# Mutations in a minibinder against an SCP-2 family protein

The starting design is an 83-residue minibinder that has no confidently predicted way of sitting on its target, an SCP-2 sterol transfer family protein from Rhodobacterales. Every structure and every statement about binding here comes from computation, not measurement.

Target sequence: MSDVVTAAVDALNARLDGTGFDGIAKFVIMDEGSIIIDNDGARASKDMAGDHEADVTLTADTDTFQQIIEGDLNPTTAFMSGRMKIDGDMGAAMRLGGVLS

Starting binder: SPAAAAEIRIELFIHRLIYLVLVLAHLIAGFREVEAAGERGLSPREQRRKRAEIEREAEELERRLRREMERAMRRLIRRLARA

The predicted pose of the binder on its target:
């Protein structure tokens, strides 16, 4: 499990502050693992996009996630070029954004 | 200080993640809607027009979220400076 995933899990749990997400969200970092956010908070996982069902799954490689997070790559550009994928229930994705706000 | 720098990095990370999730959800939901409309007979010209509208809405959302992040970061920096 990479240091990036561990730091992300810690930051997500600090932001959630004991609040869970009503659903299952998965951020898949290709060839590194994933972060699962559910009613118990955020945790690291070895799951890939198709391993377990989630309500919403975001998938990209490490460089793409890092560039988006650091503001170096526009998410719209990443999606339109195929570097970022999002599958599942967009309502769940919007609820996830609200919980992290 | 190292603790203050870490707190700033965490806040930036969280805001960028929120940005990622919300903007992509808007784009994907919108593009799926246009695709469905095309299957119901909406013309290719009208589909292109609707996609452009969805992209403009995503840009407006991106700008709003960036402003919210900037305000949050300014508040955090001021709080850390007073400590």
């Amino acid at each position: 499990m990479s240091d990036v995933v561990t730091a992300a899990v810690d930051a997500l749990n600090a932001r959630l502050d004991g609040t869970g997400f009503d659903g299952i969200a998965k951020f898949v970092i290709m060839d590194e693992g994933s972060i699962i956010i559910d009613n118990d908070g955020a945790r690291a996982s070895k799951d890939m996009a198709g391993d377990h069902e989630a309500d919403v799954t975001l998938t990209a490689d490490t460089d793409t996630f890092q560039q988006i997070i650091e503001g170096d790559l526009n998410p719209t550009t990443a999606f339109m070029s195929g570097r970022m994928k999002i599958d599942g229930d967009m309502g769940a994705a919007m609820r996830l954004g609200g919980v992290l706000s | 200080s190292p603790a203050a720098a870490a707190e700033i990095r965490i806040e930036l990370f969280i805001h960028r993640l929120i940005y990622l999730v919300l903007v992509l959800a808007h784009l994907i939901a919108g593009f799926r809607e246009v695709e469905a409309a095309g299957e119901r007979g909406l013309s290719p010209r009208e589909q292109r027009r609707k996609r452009a509208e969805i992209e403009r809405e995503a840009e407006e959302l991106e700008r709003r979220l960036r402003r919210e992040m900037e305000r949050a970061m300014r508040r955090l920096i001021r709080r850390l400076a007073r400590a």

All mutations are in the binder. Each mutant is made from, and compared with, the current lead, which is the best design up to that point.

## p.Ile10Arg

With p.Ile10Arg, predicted binding is improved, and this mutant becomes the current lead. The binder now takes a defined position, with Arg10, in its first helix, against target Ala11. Arginine can pack with its hydrocarbon stem while leaving its charged tip in water, which may suit a partly exposed site better than isoleucine does. That small contact does not fully explain the gain, however.

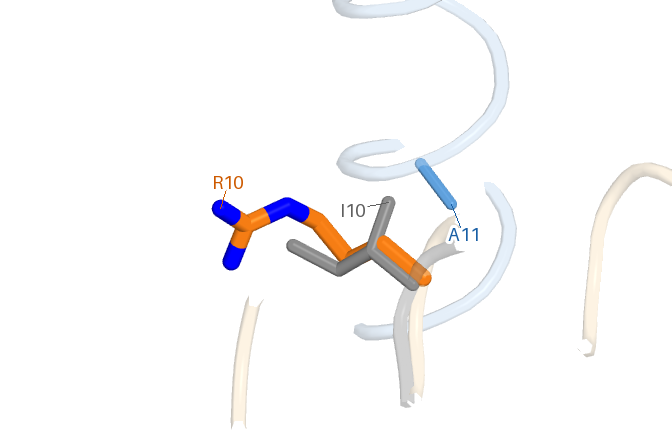
The p.Ile10Arg site, with the old side chain in gray, the new one in orange and target Ala11 in blue. These views use one predicted model apiece and draw its polar contacts as dashes; the text counts only contacts that most of the models share.

## p.Phe13Trp

The p.Phe13Trp mutant ranks worse, so Phe13 stays. In the current lead, this first-helix residue lies against target Ala8, Ala11 and Ile69; with tryptophan, the binder's placement becomes uncertain. Alanines let a neighbouring helix approach closely, and the larger ring system probably does not fit the gap.

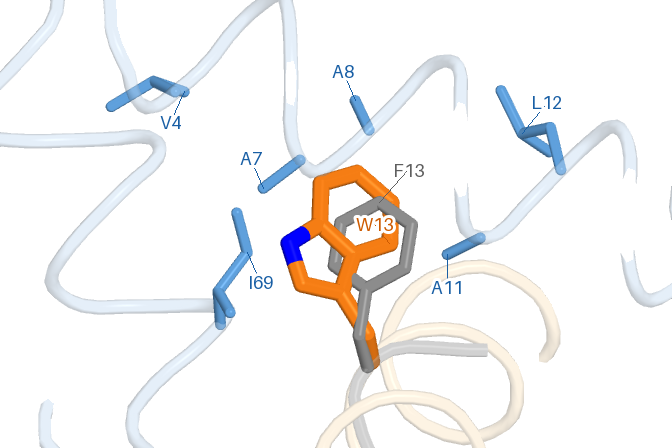
The p.Phe13Trp site among target Val4, Ala7, Ala8, Ala11, Leu12 and Ile69.

## p.Arg16Met

Predicted binding is reduced by p.Arg16Met, and the mutation is dropped. Binder Arg16 rests on target Ile69 and the loop residue Gly71, whereas the mutant has no reliable docking geometry. Methionine keeps a long, flexible chain but lacks charge and hydrogen-bond donors, suggesting that arginine's polar end matters here.

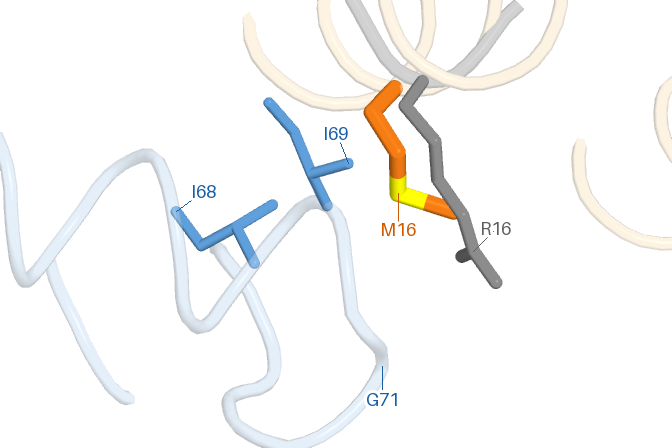
A view of p.Arg16Met beside target Ile68, Ile69 and Gly71.

## p.Leu22Arg

The p.Leu22Arg mutation leaves predicted binding about unchanged and is not kept. Binder Leu22 packs against target Met94 and Gly97, which arginine only grazes, and binder Tyr19 loses its contact with target Pro75. These contacts seem to contribute little, perhaps because they lie at the rim, where a charge can turn toward solvent.

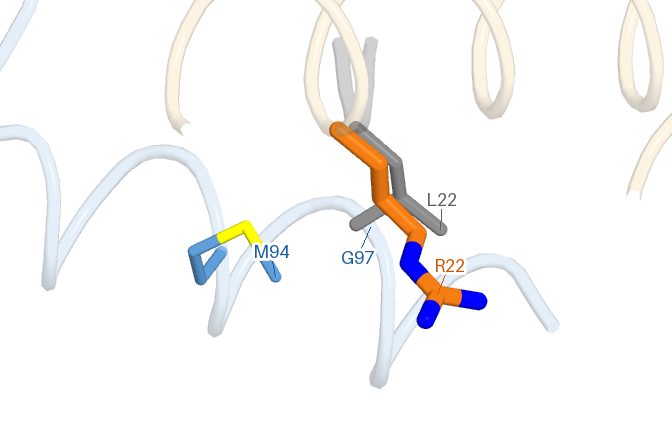
The p.Leu22Arg site with target Met94 and Gly97.

## p.Ile14His

Predicted binding is far weaker with p.Ile14His, and the current lead stands. Binder Ile14 nestles among Ala11, Leu12 and Arg15 on a target helix, but with histidine no dependable complex emerges. A flat, polar ring is probably a poor match for a surface of aliphatic side chains and an arginine stem.

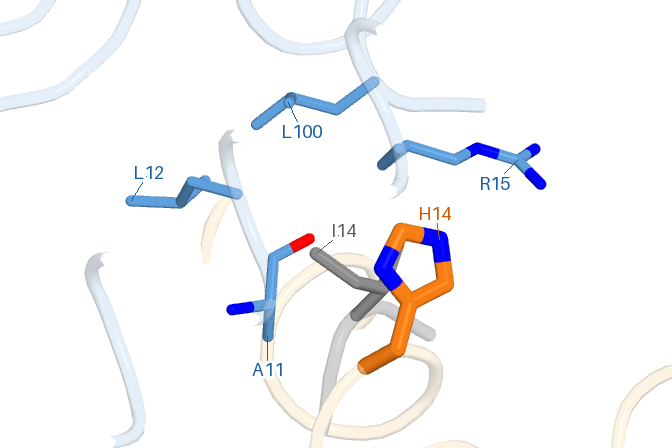
Target Ala11, Leu12, Arg15 and Leu100 around p.Ile14His.

## p.Ile14Leu

At the same position, p.Ile14Leu ranks worse and is set aside. Leucine keeps target Arg15 and reaches Leu100, but gives up Ala11 and Leu12, while binder Leu17 loses its own contact with target Leu100. Leucine and isoleucine are the same size and differ in where they branch, so this site appears to select for shape as well as hydrophobicity.

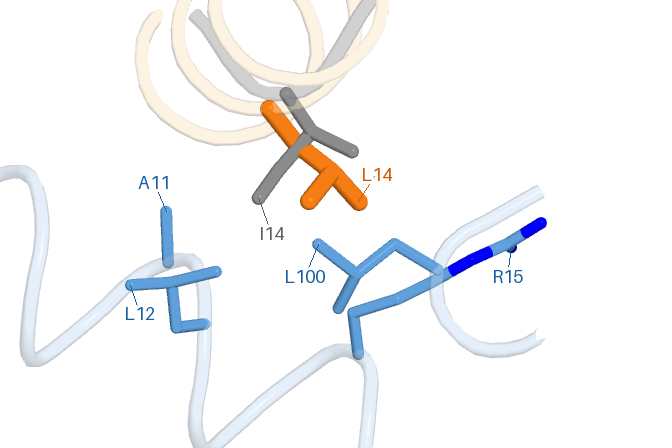
Target Ala11, Leu12, Arg15 and Leu100 around p.Ile14Leu.

## p.Arg16Tyr

The p.Arg16Tyr mutation is predicted to weaken binding greatly, so Arg16 is retained. Its packing against target Ile69 and Gly71 gives way to an unresolved binding arrangement. Like methionine, tyrosine removes the positive charge, and its rigid ring may also be harder to accommodate where the target helix turns into a loop.

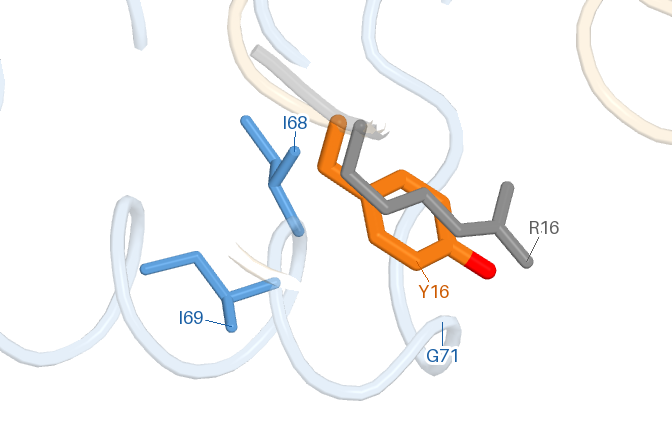
A view of p.Arg16Tyr beside target Ile68, Ile69 and Gly71.

## p.Ala25Trp

The p.Ala25Trp mutant ranks far worse and is discarded. Binder Ala25 sits against target Met90 and Met94, and with tryptophan the binder can no longer be placed with confidence. Where a methyl group already reaches the target, an indole ring is likely to force the helices apart.

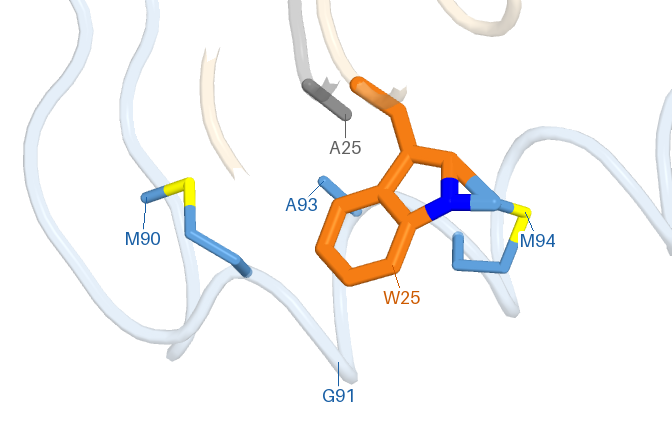
The p.Ala25Trp site facing target Met90, Gly91, Ala93 and Met94.

## p.Glu11Trp

Predicted binding is sharply reduced by p.Glu11Trp, leaving the current lead in place. Binder Glu11 forms a salt bridge with target Arg15, while the mutant has no well-defined position on the target. Losing the charge pair is a plausible cause, although this mutant cannot separate that loss from the effect of added bulk.

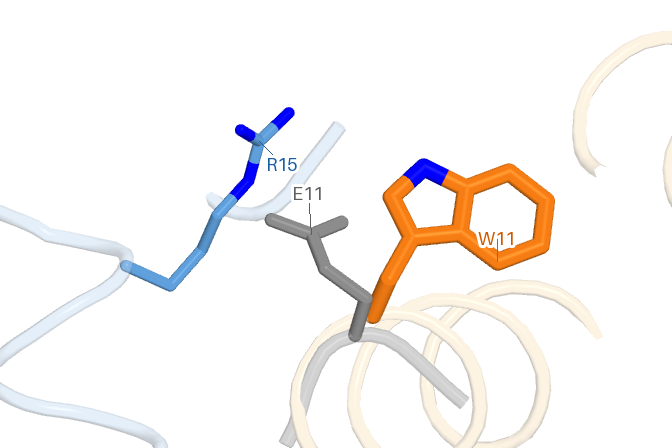
The p.Glu11Trp site next to target Arg15.

## p.Phe31Tyr

With p.Phe31Tyr, the design ranks about the same, and Phe31 is kept. The phenylalanine, far along the binder's first helix, lies on target Phe79 and Met80; tyrosine merely brushes them. A hydroxyl has little to offer this nonpolar patch, but the looser fit carries no clear predicted cost.

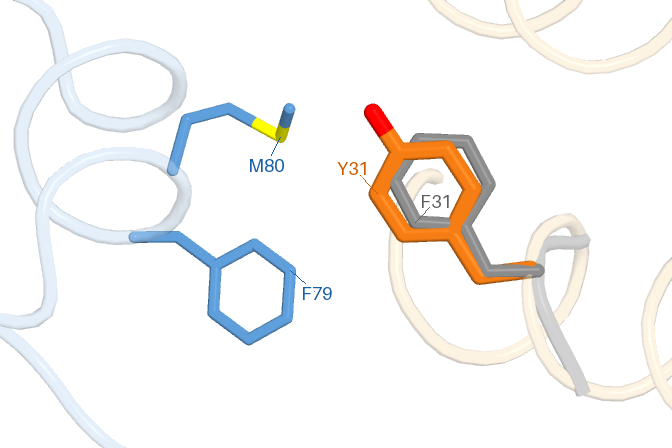
A view of p.Phe31Tyr with target Phe79 and Met80.

## p.Ile28Gly

The p.Ile28Gly mutation is predicted to strengthen binding greatly, and it joins Arg10 in the current lead. Binder Ile28 presses on target Phe79, Ile86 and Met90, which glycine hardly reaches.

The gains appear elsewhere along the helix: binder Leu17 meets target Ile69, binder Leu20 meets target Phe27, and binder Val23 meets target Pro75. In exchange, binder Leu17 and Ala25 lose target Leu100 and Met90, respectively. Isoleucine may have acted as a wedge, so that removing it lets the helix settle. Glycine usually destabilizes helices, but the better fit seems to outweigh that here.

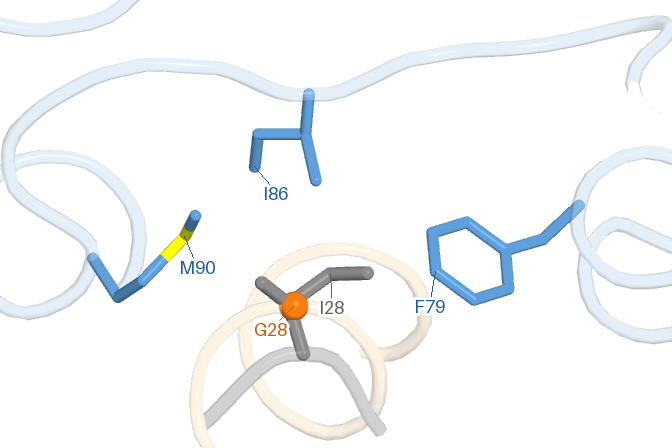
Target Phe79, Ile86 and Met90 around p.Ile28Gly.

## p.Leu27His

Predicted binding is essentially unchanged by p.Leu27His, which is not carried forward. Histidine preserves leucine's packing against target Thr76 and Phe79 and adds a hydrogen bond to Thr76. Binder Glu62, in the second helix, also gains one to target Asn74. However, binder Leu20 loses target Phe27 and Leu58, and binder Phe31 loses target Phe79, so the polar gains may simply offset the lost packing.

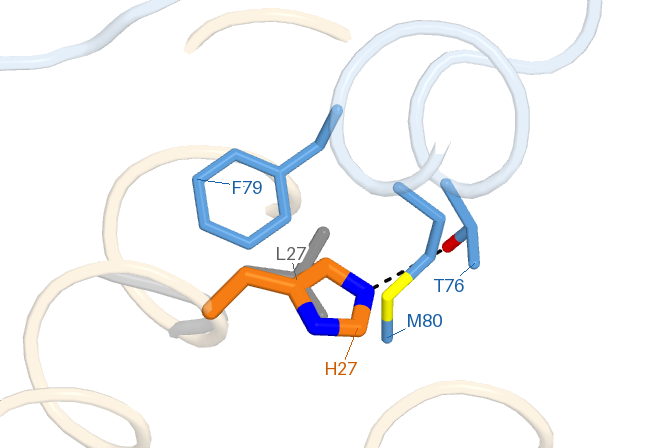
The p.Leu27His site with target Thr76, Phe79 and Met80.

## p.Arg32Met

The p.Arg32Met mutant ranks about level with the current lead and does not replace it. Binder Arg32 donates a hydrogen bond to the backbone of target Gly88, in a loop. Methionine instead leans on target Met90, and binder Leu20 slips away from target Phe27. The exchange appears roughly neutral.

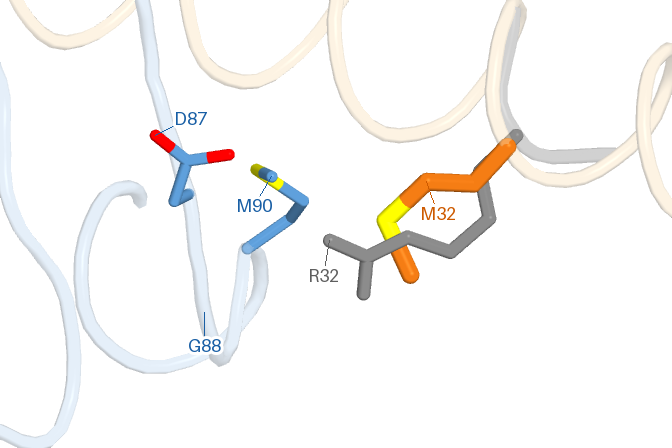
A view of p.Arg32Met near target Asp87, Gly88 and Met90.

## p.Arg32Tyr

With p.Arg32Tyr, predicted binding is again about the same, and Arg32 stays. Tyrosine gives up the hydrogen bond to target Gly88 without finding a lasting contact, and binder Leu20 again loses target Phe27. Taken with the methionine mutant, this suggests that binder position 32 contributes little.

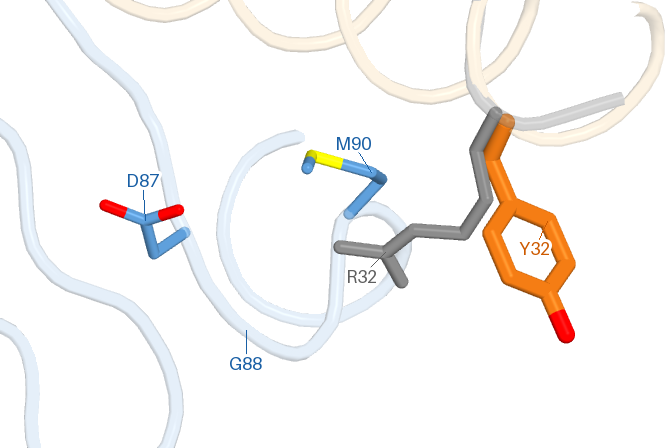
A view of p.Arg32Tyr near target Asp87, Gly88 and Met90.

## p.Leu27Arg

The p.Leu27Arg mutation is predicted to diminish binding severely and is rejected. Binder Leu27 covers target Thr76 and Phe79, whereas arginine leaves the docking uncertain. Histidine is tolerated here, so polarity alone is unlikely to be the problem. Arginine's length, or a full charge held against nonpolar surface, is a likelier cause.

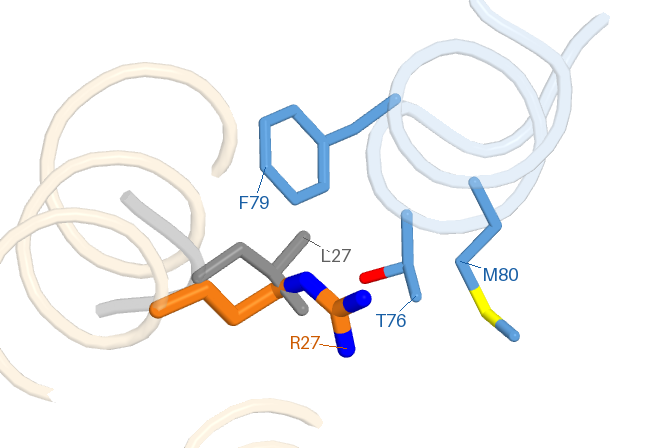
The p.Leu27Arg site with target Thr76, Phe79 and Met80.

## p.Phe13Ile

Predicted binding is stronger with p.Phe13Ile, which enters the current lead. In the Gly28 background, binder Phe13 touches target Ala7, Ala8 and Ile69; isoleucine keeps Ala7 and Ile69 and trades Ala8 for Ala11. Nearby, binder Ile14 gains target Leu100 and binder Arg16 gains target Glu70. A smaller hydrophobic side chain probably lets this stretch of helix approach more closely, consistent with the poorer ranking of tryptophan.

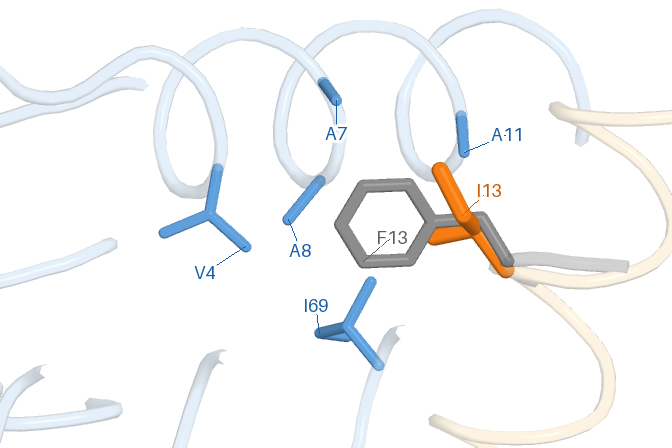
The p.Phe13Ile site among target Val4, Ala7, Ala8, Ala11 and Ile69.

## p.Gly28Leu

The p.Gly28Leu mutant ranks worse, so Gly28 remains. Where glycine only skims target Phe79, Ile86 and Met90, leucine packs against Ile86 and Met90, and binder Arg32 gains a salt bridge with target Asp87. Yet binder Leu24 loses Leu58, on a target strand. As with isoleucine, bulk here seems to buy local contacts at the expense of deeper seating.

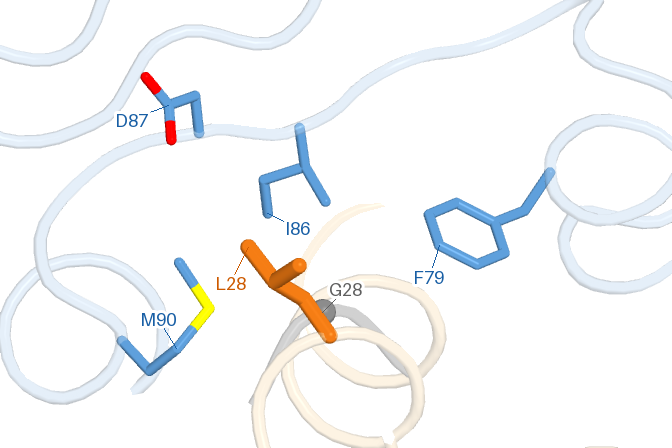
Target Phe79, Ile86, Asp87 and Met90 around p.Gly28Leu.

## p.Ile10Arg + p.Phe13Ile + p.Ile28Gly

The best design of the series carries p.Ile10Arg + p.Phe13Ile + p.Ile28Gly. It ranks far better than the start, and its interface is confidently predicted.

Final binder: SPAAAAEIRRELIIHRLIYLVLVLAHLGAGFREVEAAGERGLSPREQRRKRAEIEREAEELERRLRREMERAMRRLIRRLARA

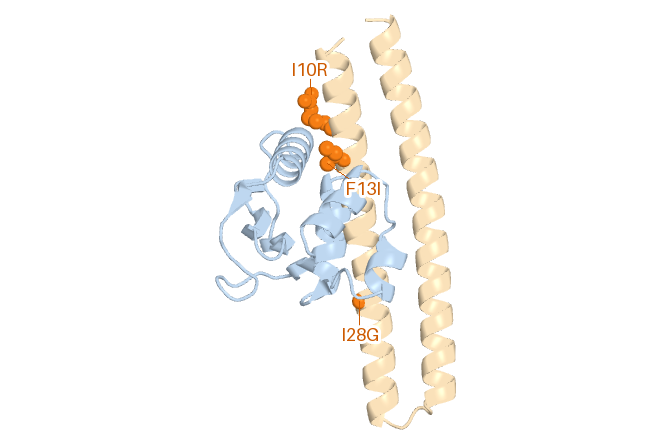
The whole final complex, with the target in pale blue, the binder in pale orange and the side chains that differ from the start as orange spheres.

## What this target wants from a binder

The predictions favor a long helix with a closely seated hydrophobic face. At its centre, binder Leu17 meets target Leu12, Phe65 and Ile69, while binder Leu20, Val21 and Leu24 between them reach the target strand residues Phe27, Leu58 and Ile86. From the second helix, binder Glu55 touches target Met80 and binder Glu62 hydrogen-bonds to target Thr76. These positions are not mutated here, so their roles rest on the modelled contacts alone.

Among the tested binder positions, the predictions prefer isoleucine at 13 and 14, arginine at 10, and very small residues at 25 and 28, namely alanine and glycine. They also favor keeping binder Glu11, paired with target Arg15, and binder Arg16, which in the final model hydrogen-bonds to the backbone of target Ile69 and Glu70. Binder position 27 accepts leucine or histidine, and positions 22, 31 and 32 tolerate the replacements tried.

The predictions disfavor tryptophan at binder positions 11, 13 and 25, histidine or leucine at 14, methionine or tyrosine at 16, and arginine at 27. They also argue against isoleucine or leucine at 28, where leaving space appears to help the rest of the helix fit.